Mutating a nanobody against flagellar FliJ from Nitratiruptor

The starting design was a nanobody modelled against a mostly helical surface of the flagellar protein FliJ, from an unclassified Nitratiruptor. It used all three CDRs and part of its framework.

Target sequence: MKKNSLQLFIKENKIQLDKLSNEKRELDVSIDELIAYKQSIIKNIDDLEKQTCQTLFEQIHTINFIRELKLNISKIDFQIEQLEQKKEYILQQMKELRAIKKAYEKLQEKMKKLQQKREEKHEEIMAEESYRFHTNKQ

Starting nanobody: QVQLQESGGGLVQPGGSLRLSCAASGSVSNIFPMGWYRQVPGKERELVATILDSGSTWFADSARGRFTISRGNAKNTVYLQMNNLKPEDTAVYYCWSIAPTRGGGDTWGQGTQVTVSS

Predicted starting complex, target first:
């Protein structure tokens, strides 16, 4: 494998990791927004429960209104669950890409060391031949 | 992410009427529950009215029969029609929404003053 091809692959892997990282961050923001939304509904329910109702009809109406708000909480919980599952998938993909990147970086290091050894041995041979040539003239 | 802007407050005599408006902007493709709170200085905010995405409405006892709440044609605008106003209705009126906000930001508008004085 050529050194430049391996370096390009590592660079392309990093670009994909950055893309997934950005998607994860966007999911985190969306989840935080849904959690804040849920908290706002809970506060509204608390406020409604504090209200004084003068008739049974008004009390029943308020109870049904609160039930409708609680259904919204259930919808939000479902949306959060779906986003968490998507985030988990992205995290798994990032884990796999990091492992691949690490493997290629180790291969790149090994190839560099092997090339270095070849160059050192070549220099040693050339120096020995040069020394033999000059001493035999003497 | 939703931002709220109230309008329509002012000075009115007892028995008069005012119509408050609240426009939601930002991520407005969805219909969200919206409503109104009011606050008299030195007191806690009081829930006045709520309208859900379904169209269901709720009113505090102090507002029932005198106030109505509705949505505009775009569904991202909410109106509070206040009739037969009384001095005790004097307050800063805040629009609110149960819509997601980025980073847990303020779910309230900036408020509009309603003053009912003889």
């Amino acid at each position: 494998m050529k050194k430049n091809s391996l370096q390009l692959f590592i660079k392309e892997n990093k670009i994909q990791l950055d893309k997934l990282s950005n998607e994860k961050r966007e999911l985190d923001v969306s989840i935080d927004e849904l959690i804040a939304y849920k908290q706002s509904i809970i506060k509204n329910i608390d406020d409604l429960e504090k209200q004084t109702c003068q008739t049974l009809f008004e009390q029943i109406h308020t109870i049904n209104f609160i039930r409708e708000l609680k259904l919204n909480i259930s919808k939000i919980d479902f949306q959060i669950e779906q986003l968490e599952q998507k985030k988990e998938y992205i995290l798994q993909q990032m884990k796999e890409l990091r492992a691949i990147k690490k493997a290629y970086e180790k291969l790149q290091e090994k190839m560099k060391k092997l090339q270095q050894k070849r160059e050192e041995k070549h220099e040693e041979i050339m120096a020995e031949e040069s020394y033999r040539f000059h001493t035999n003239k003497q | 992410q939703v931002q709220l802007q109230e309008s329509g407050g002012g000075l009115v005599q007892p028995g008069g009427s005012l119509r408050l408006s609240c426009a939601a902007s930002g991520s407005v493709s969805n219909i969200f529950p919206m409503g109104w709170y009011r606050q008299v200085p030195g007191k806690e905010r009081e829930l006045v009215a709520t309208i859900l995405d379904s169209g269901s409405t709720w009113f505090a006892d102090s507002a029932r029969g005198r106030f109505t709440i509705s949505r505009g044609n775009a569904k991202n605008t909410v109106y509070l029609q206040m009739n037969n106003l009384k001095p005790e209705d004097t307050a800063v009126y805040y629009c609110w929404s149960i819509a997601p906000t980025r980073g847990g930001g303020d779910t309230w508008g900036q408020g509009t003053q309603v003053t009912v004085s003889s």

Numbering is sequential along each chain, not an antibody scheme. CDR2 lay over the target's Phe65 and Glu68, while CDR1 and CDR3 met around the target's Tyr37. In the framework, the binder's own Tyr37 hydrogen-bonded to target Asp47, and its Arg64 formed a salt bridge with target Glu58. All structures and outcomes here were computed, with each mutant judged on its predicted interface rather than by experiment.

The first mutant combined D53Q and W58E in CDR2. Asp53 had only grazed target Asn72, whereas Trp58 had rested against target Leu48, Gln51, Thr62 and Phe65 and hydrogen-bonded to that threonine. Predicted affinity fell, and the nanobody could not be placed reliably. Putting a carboxylate where a large ring had covered nonpolar surface was the likelier cause.

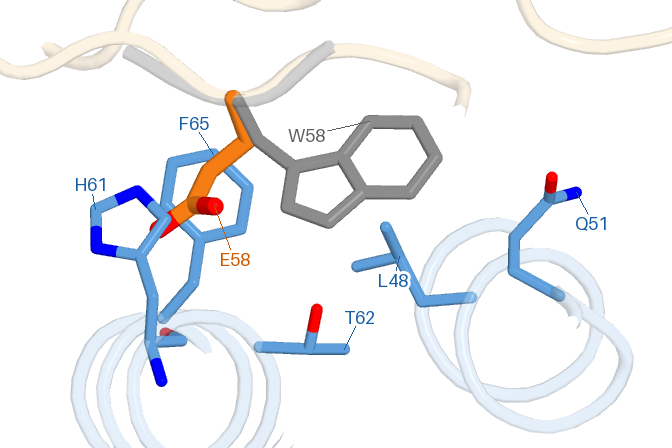
W58E overlaid on the parent pose, with the old side chain gray, the new one orange, and target residues including Leu48, Thr62 and Phe65 blue. Dashes in these pictures mark polar contacts in a single prediction; the text counts only contacts that most of the models share.

L52W and S54G came next, also in CDR2. Leu52 had sat against target Phe65, Glu68 and Leu69, and Ser54 had hydrogen-bonded to the same glutamate. This mutant underperformed in silico and gave no dependable pose. Tryptophan may have been too bulky, and glycine had no hydroxyl to offer.

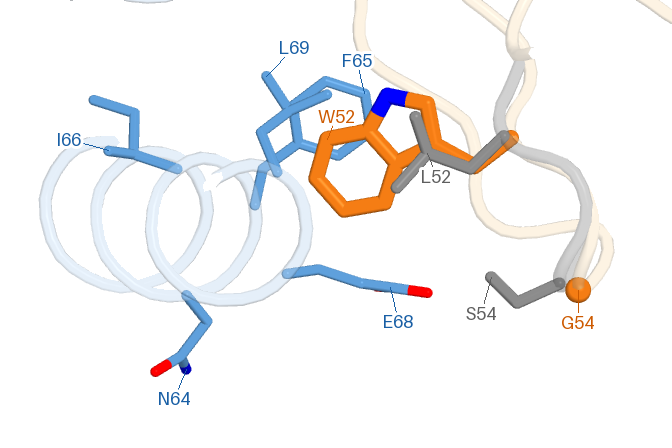
L52W and S54G overlaid on the parent pose near target Phe65, Glu68 and Leu69.

L52Y replaced the same leucine, together with T57I, where the threonine had shared a backbone hydrogen bond with target His61. The pair was predicted to destabilize the complex. Its geometry was uncertain, but a backbone bond can survive a side-chain swap, so I would suspect the tyrosine ring first.

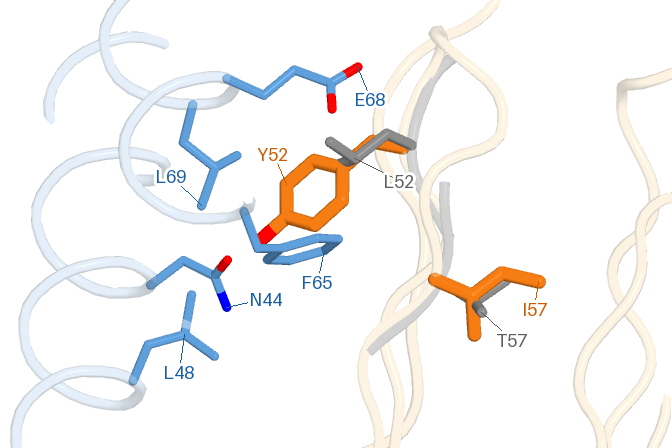
L52Y and T57I on the parent pose, with target Leu48, Phe65, Glu68 and Leu69.

Another mutant paired L52F, facing target Phe65 and Leu69, with D53N, which neutralized the aspartate near target Asn72. It ranked below the starting design, with no trustworthy placement. Phenylalanine kept the site hydrophobic, so shape may have mattered, although the lost charge could also have contributed.

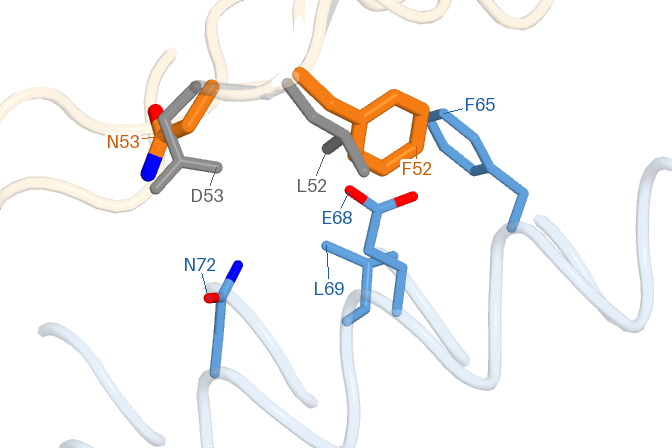
L52F and D53N on the parent pose beside target Phe65, Glu68, Leu69 and Asn72.

L52G removed the leucine side chain from that patch, while T101L changed a CDR3 threonine with no consistent target contact. Computed affinity dropped, and the binding mode was unresolved. Glycine probably left a gap and loosened CDR2.

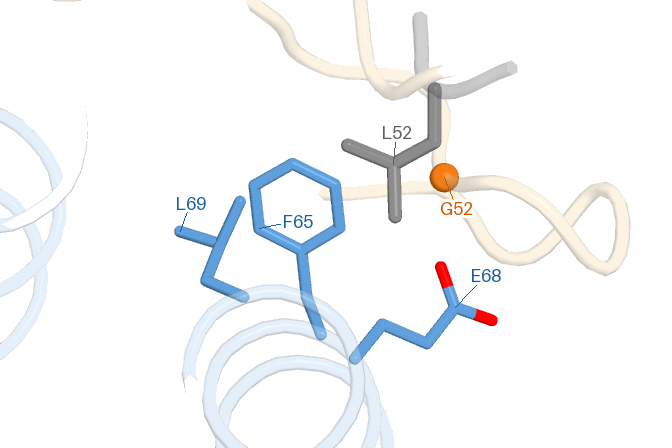
L52G with target Phe65, Glu68 and Leu69.

L52E and I98F altered two hydrophobic contacts: the CDR2 leucine, and the CDR3 isoleucine that had lain against target Tyr37, Ser40 and Ile41. The complex was predicted to be less stable, and no clear pose emerged. Repulsion from target Glu68 and crowding by the new ring were both plausible.

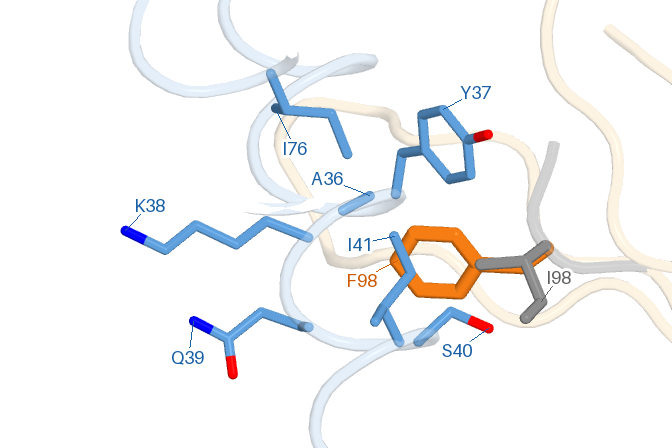
I98F on the parent pose among target Tyr37, Ser40, Ile41 and their neighbours.

L52P was then tried with G104K, replacing the leucine on target Phe65 and a CDR3 glycine that had brushed target Ala36. Predicted affinity declined, again without a reliable structure. Proline restricts the backbone and glycine allows unusual turns, so either mutation might have distorted its loop.

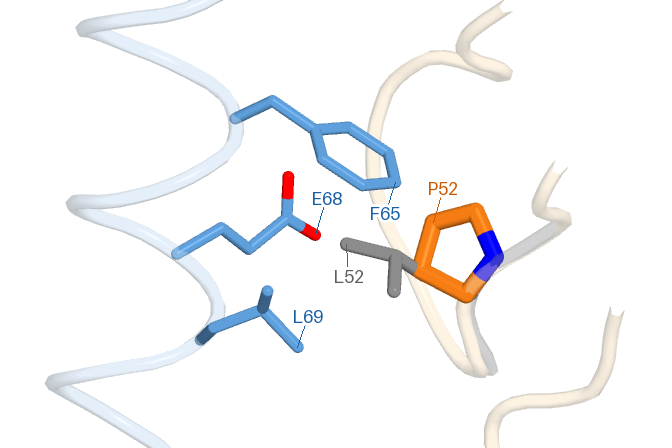
L52P on the parent pose facing target Phe65, Glu68 and Leu69.

S54G and I98L removed the hydroxyl bonded to target Glu68 and reshaped the side chain on target Tyr37, Ser40 and Ile41. The mutant fared worse computationally and could not be positioned with confidence. The missing hydrogen bond or leucine's different branching could have been responsible.

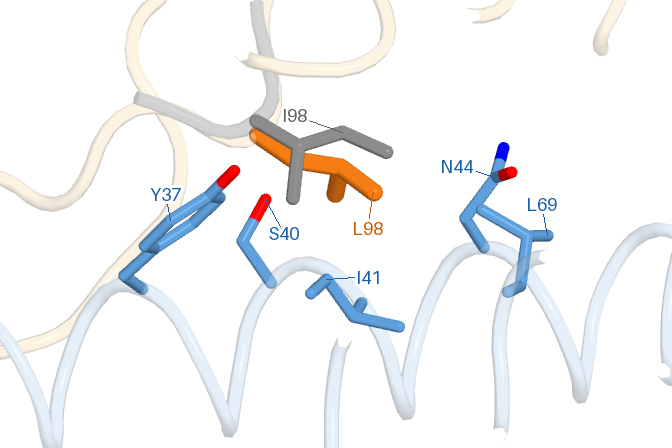
I98L on the parent pose near target Tyr37, Ser40 and Ile41.

A99G and D106E both fell in CDR3. Ala99 had lightly touched target Tyr37, and Asp106 had lacked a regular partner. Predicted affinity rose, and this became the parent sequence. Gly99 kept the light contact, while Glu106 just reached target Ser40 and Lys43. Glutamate's extra methylene may have brought its charge nearer the lysine, though added flexibility from glycine could also have helped.

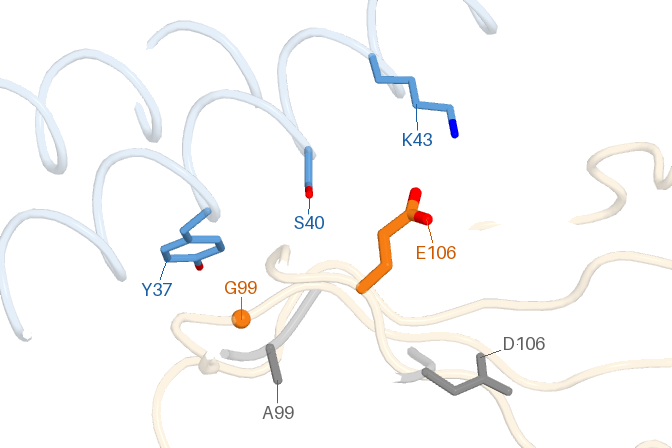
D106E and A99G near target Tyr37, Ser40 and Lys43, with the earlier binder laid onto the new pose.

On that background came F32Y and P100I. In this parent, Phe32 of CDR1 had a backbone hydrogen bond with target Tyr37, and Pro100 of CDR3 leaned on target Glu33 and Tyr37. The mutations were predicted to stabilize the complex, and both were carried forward. Tyr32 retained the backbone bond, and Ile100 added target Leu34 to the proline's contacts. Wider hydrophobic coverage was a reasonable explanation, but neither mutation was tested alone.

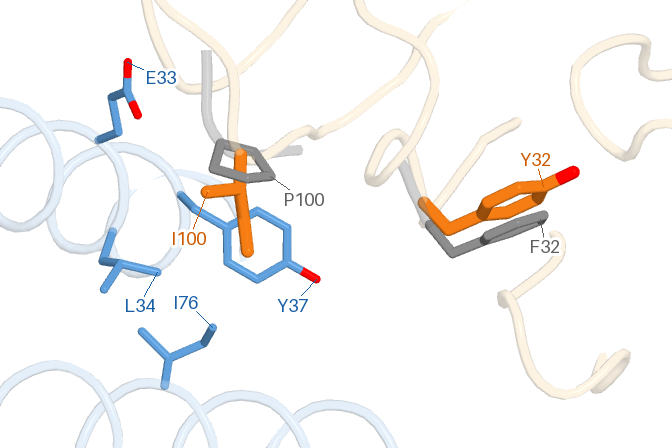
P100I and F32Y with target Glu33, Leu34 and Tyr37.

S54T and R102Q changed the serine bonded to target Glu68 and a CDR3 arginine that had skimmed target Glu33. Predicted affinity fell sharply. Thr54 kept the hydrogen bond and Gln102 the faint contact, but binder Tyr32 lost its backbone bond to target Tyr37. Those changes hardly explained so large a drop. Losing a positive charge near the target glutamate may have mattered.

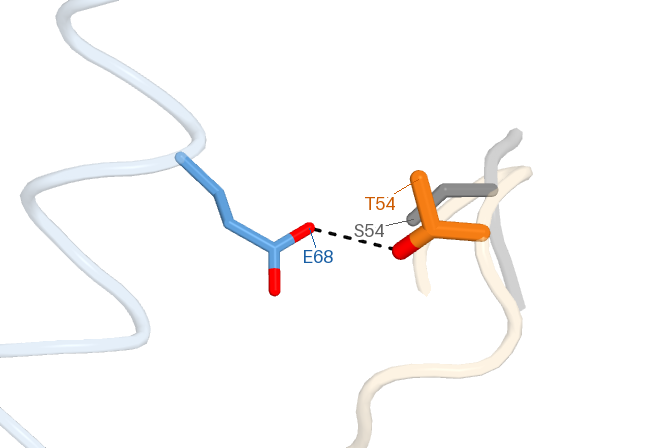
S54T beside target Glu68.

The next mutant carried I100T and R102Y, replacing the isoleucine on target Glu33, Leu34 and Tyr37 along with that same arginine. It underperformed by a wide margin in silico. Thr100 retained only a glancing contact with target Glu33, and Tyr102 found no lasting partner. A smaller, polar threonine probably covered the helix poorly, and the arginine's charge was gone too.

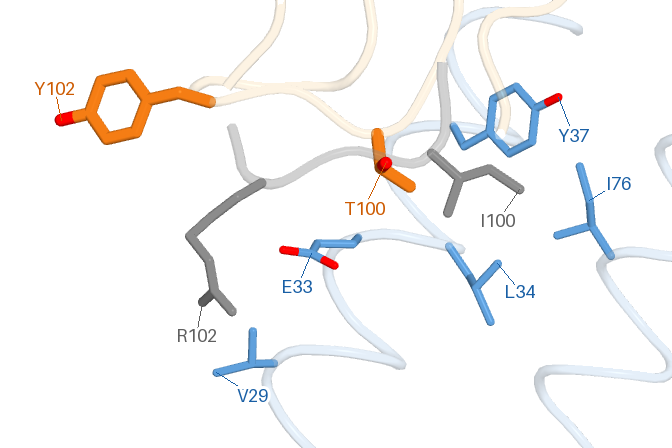
I100T and R102Y near target Glu33, Leu34 and Tyr37.

I98Y was combined with E106K. Ile98 had contacted target Tyr37, Ser40 and Ile41, and Glu106 by now formed a salt bridge with target Lys43. The pair was predicted to destabilize the complex severely. The pose shifted: Tyr98 missed target Ile41, Lys106 had no stable contact, and binder Ile100 left target Leu34 and Tyr37. That target tyrosine also lost its bond to binder Tyr32 and gained one to binder Asp53. Charge reversal and extra bulk could each have displaced CDR3.

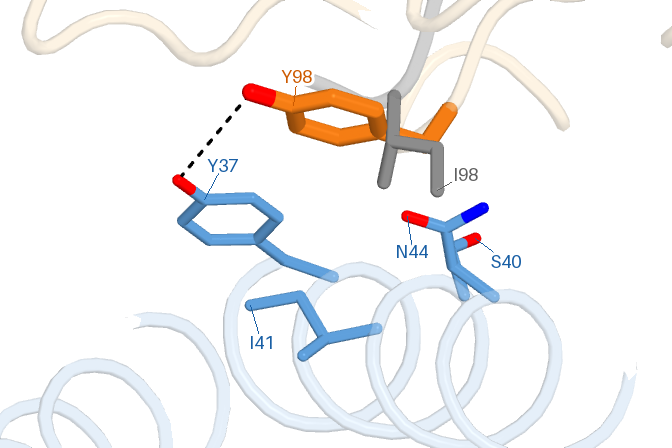
I98Y with target Tyr37, Ser40, Ile41 and Asn44.

S56R replaced a CDR2 serine that had touched target Phe65 and hydrogen-bonded to target Glu68, and R102Q replaced the arginine near target Glu33. Modelled affinity was far lower. Yet Arg56 lay against both of the serine's partners and made a salt bridge with the glutamate, Gln102 still grazed target Glu33, and binder Tyr32 reached target Asn72. The contacts did not account for the loss, which added to the suspicion that Arg102 mattered.

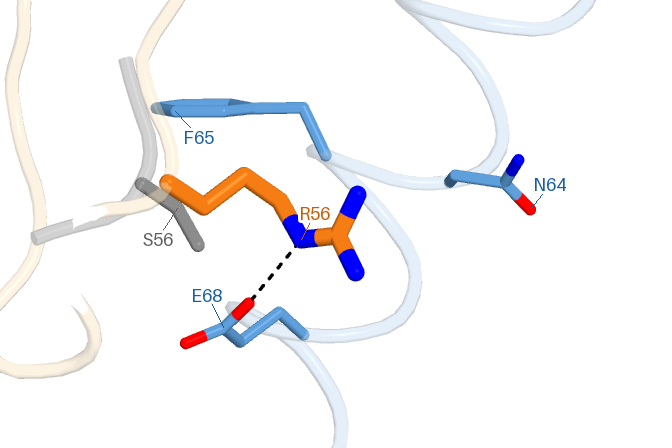
S56R beside target Asn64, Phe65 and Glu68.

T50N and S54Q changed CDR2 residues that had, respectively, rested on target Phe65 and bonded to target Glu68. The parent sequence outperformed this mutant in silico. Asn50 kept its contact and gained a hydrogen bond to target Asn44, but Gln54 scarcely met the glutamate. Glutamine may have been too long to reproduce serine's bond.

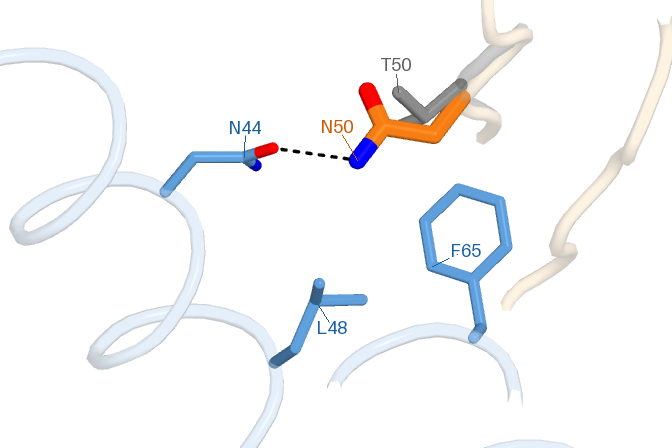
T50N with target Asn44, Leu48 and Phe65.

P33Q and T101H followed. Pro33 in CDR1 had nestled against target Ile41 and Leu69, and Thr101 now made slight contact with target Glu33. Predicted affinity increased, and both mutations entered the parent sequence. Gln33 hydrogen-bonded to target Asn44, while His101 stayed peripheral. Binder Tyr32 gave up its backbone bond and settled against target Tyr37, Ile41 and Leu69. The benefit may have come from CDR1 gaining a polar bond while its tyrosine took over the proline's hydrophobic patch, though a contribution from histidine could not be excluded.

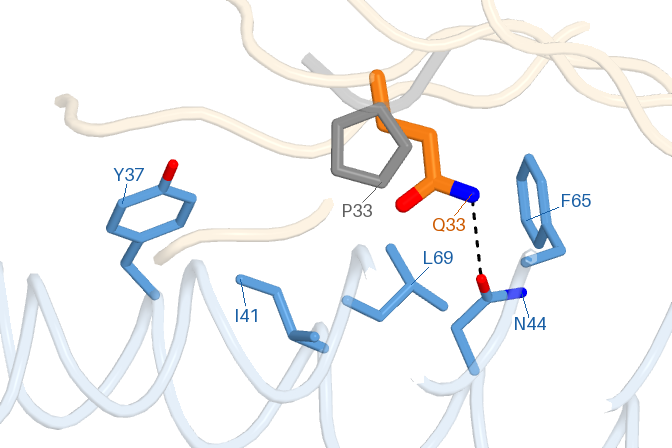
P33Q among target Tyr37, Ile41, Asn44 and Leu69.

S56D and G105K replaced the serine on target Phe65 and Glu68 and a CDR3 glycine lying loosely by target Ala36, Tyr37 and Ser40. Binding was predicted to weaken. Asp56 stayed on the phenylalanine but put a negative charge near the glutamate, and Lys105 only brushed target Ser40. Repulsion between the acids may have outweighed the added packing of binder Glu106 against target Lys43.

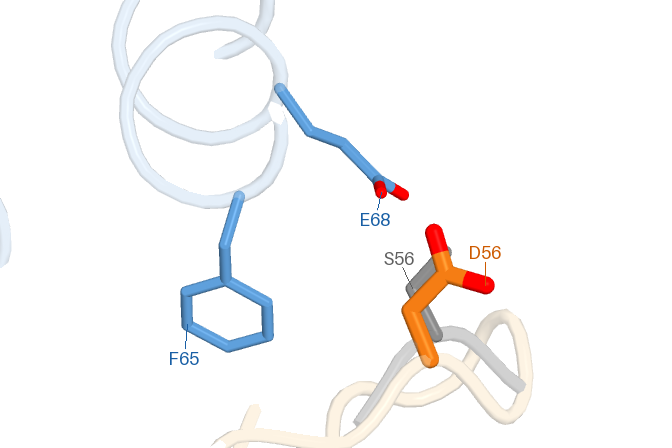
S56D beside target Phe65 and Glu68.

The best design overall carried F32Y, P33Q, A99G, P100I, T101H and D106E. It far outperformed the starting nanobody in silico, with moderate confidence in its predicted interface.

Final nanobody: QVQLQESGGGLVQPGGSLRLSCAASGSVSNIYQMGWYRQVPGKERELVATILDSGSTWFADSARGRFTISRGNAKNTVYLQMNNLKPEDTAVYYCWSIGIHRGGGETWGQGTQVTVSS

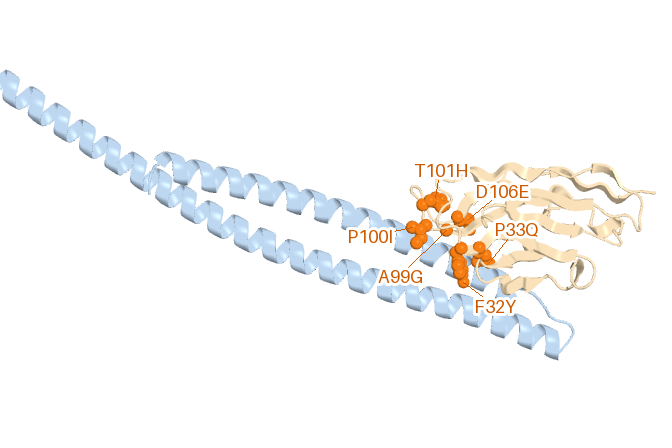
The final complex, with the target pale blue, the binder pale orange and the mutated side chains as orange spheres.

The predictions favored a binder that covered two neighbouring hydrophobic patches. Around target Phe65, that meant the binder's aliphatic Leu52 and aromatic Trp58, supported by Thr50. Along target Leu34, Tyr37 and Ile41, it meant branched hydrophobic side chains at binder positions 98 and 100 and an aromatic ring at 32.

Around those patches, the favored design supplied polar partners of suitable length: serines at 54 and 56 for target Glu68, glutamine at 33 for target Asn44, and glutamate at 106 for target Lys43. Its framework contacts through Tyr37, Leu47 and Arg64 persisted but were never varied.

The predictions disfavored mutants that replaced binder Leu52, put rings at 98, made 100 small and polar, or set like charges near target Glu68 or Lys43. They also argued for keeping binder Arg102 despite its faint contact, since every mutant lacking it fell steeply. Because mutations always came in pairs, each of these single-position preferences remained an inference.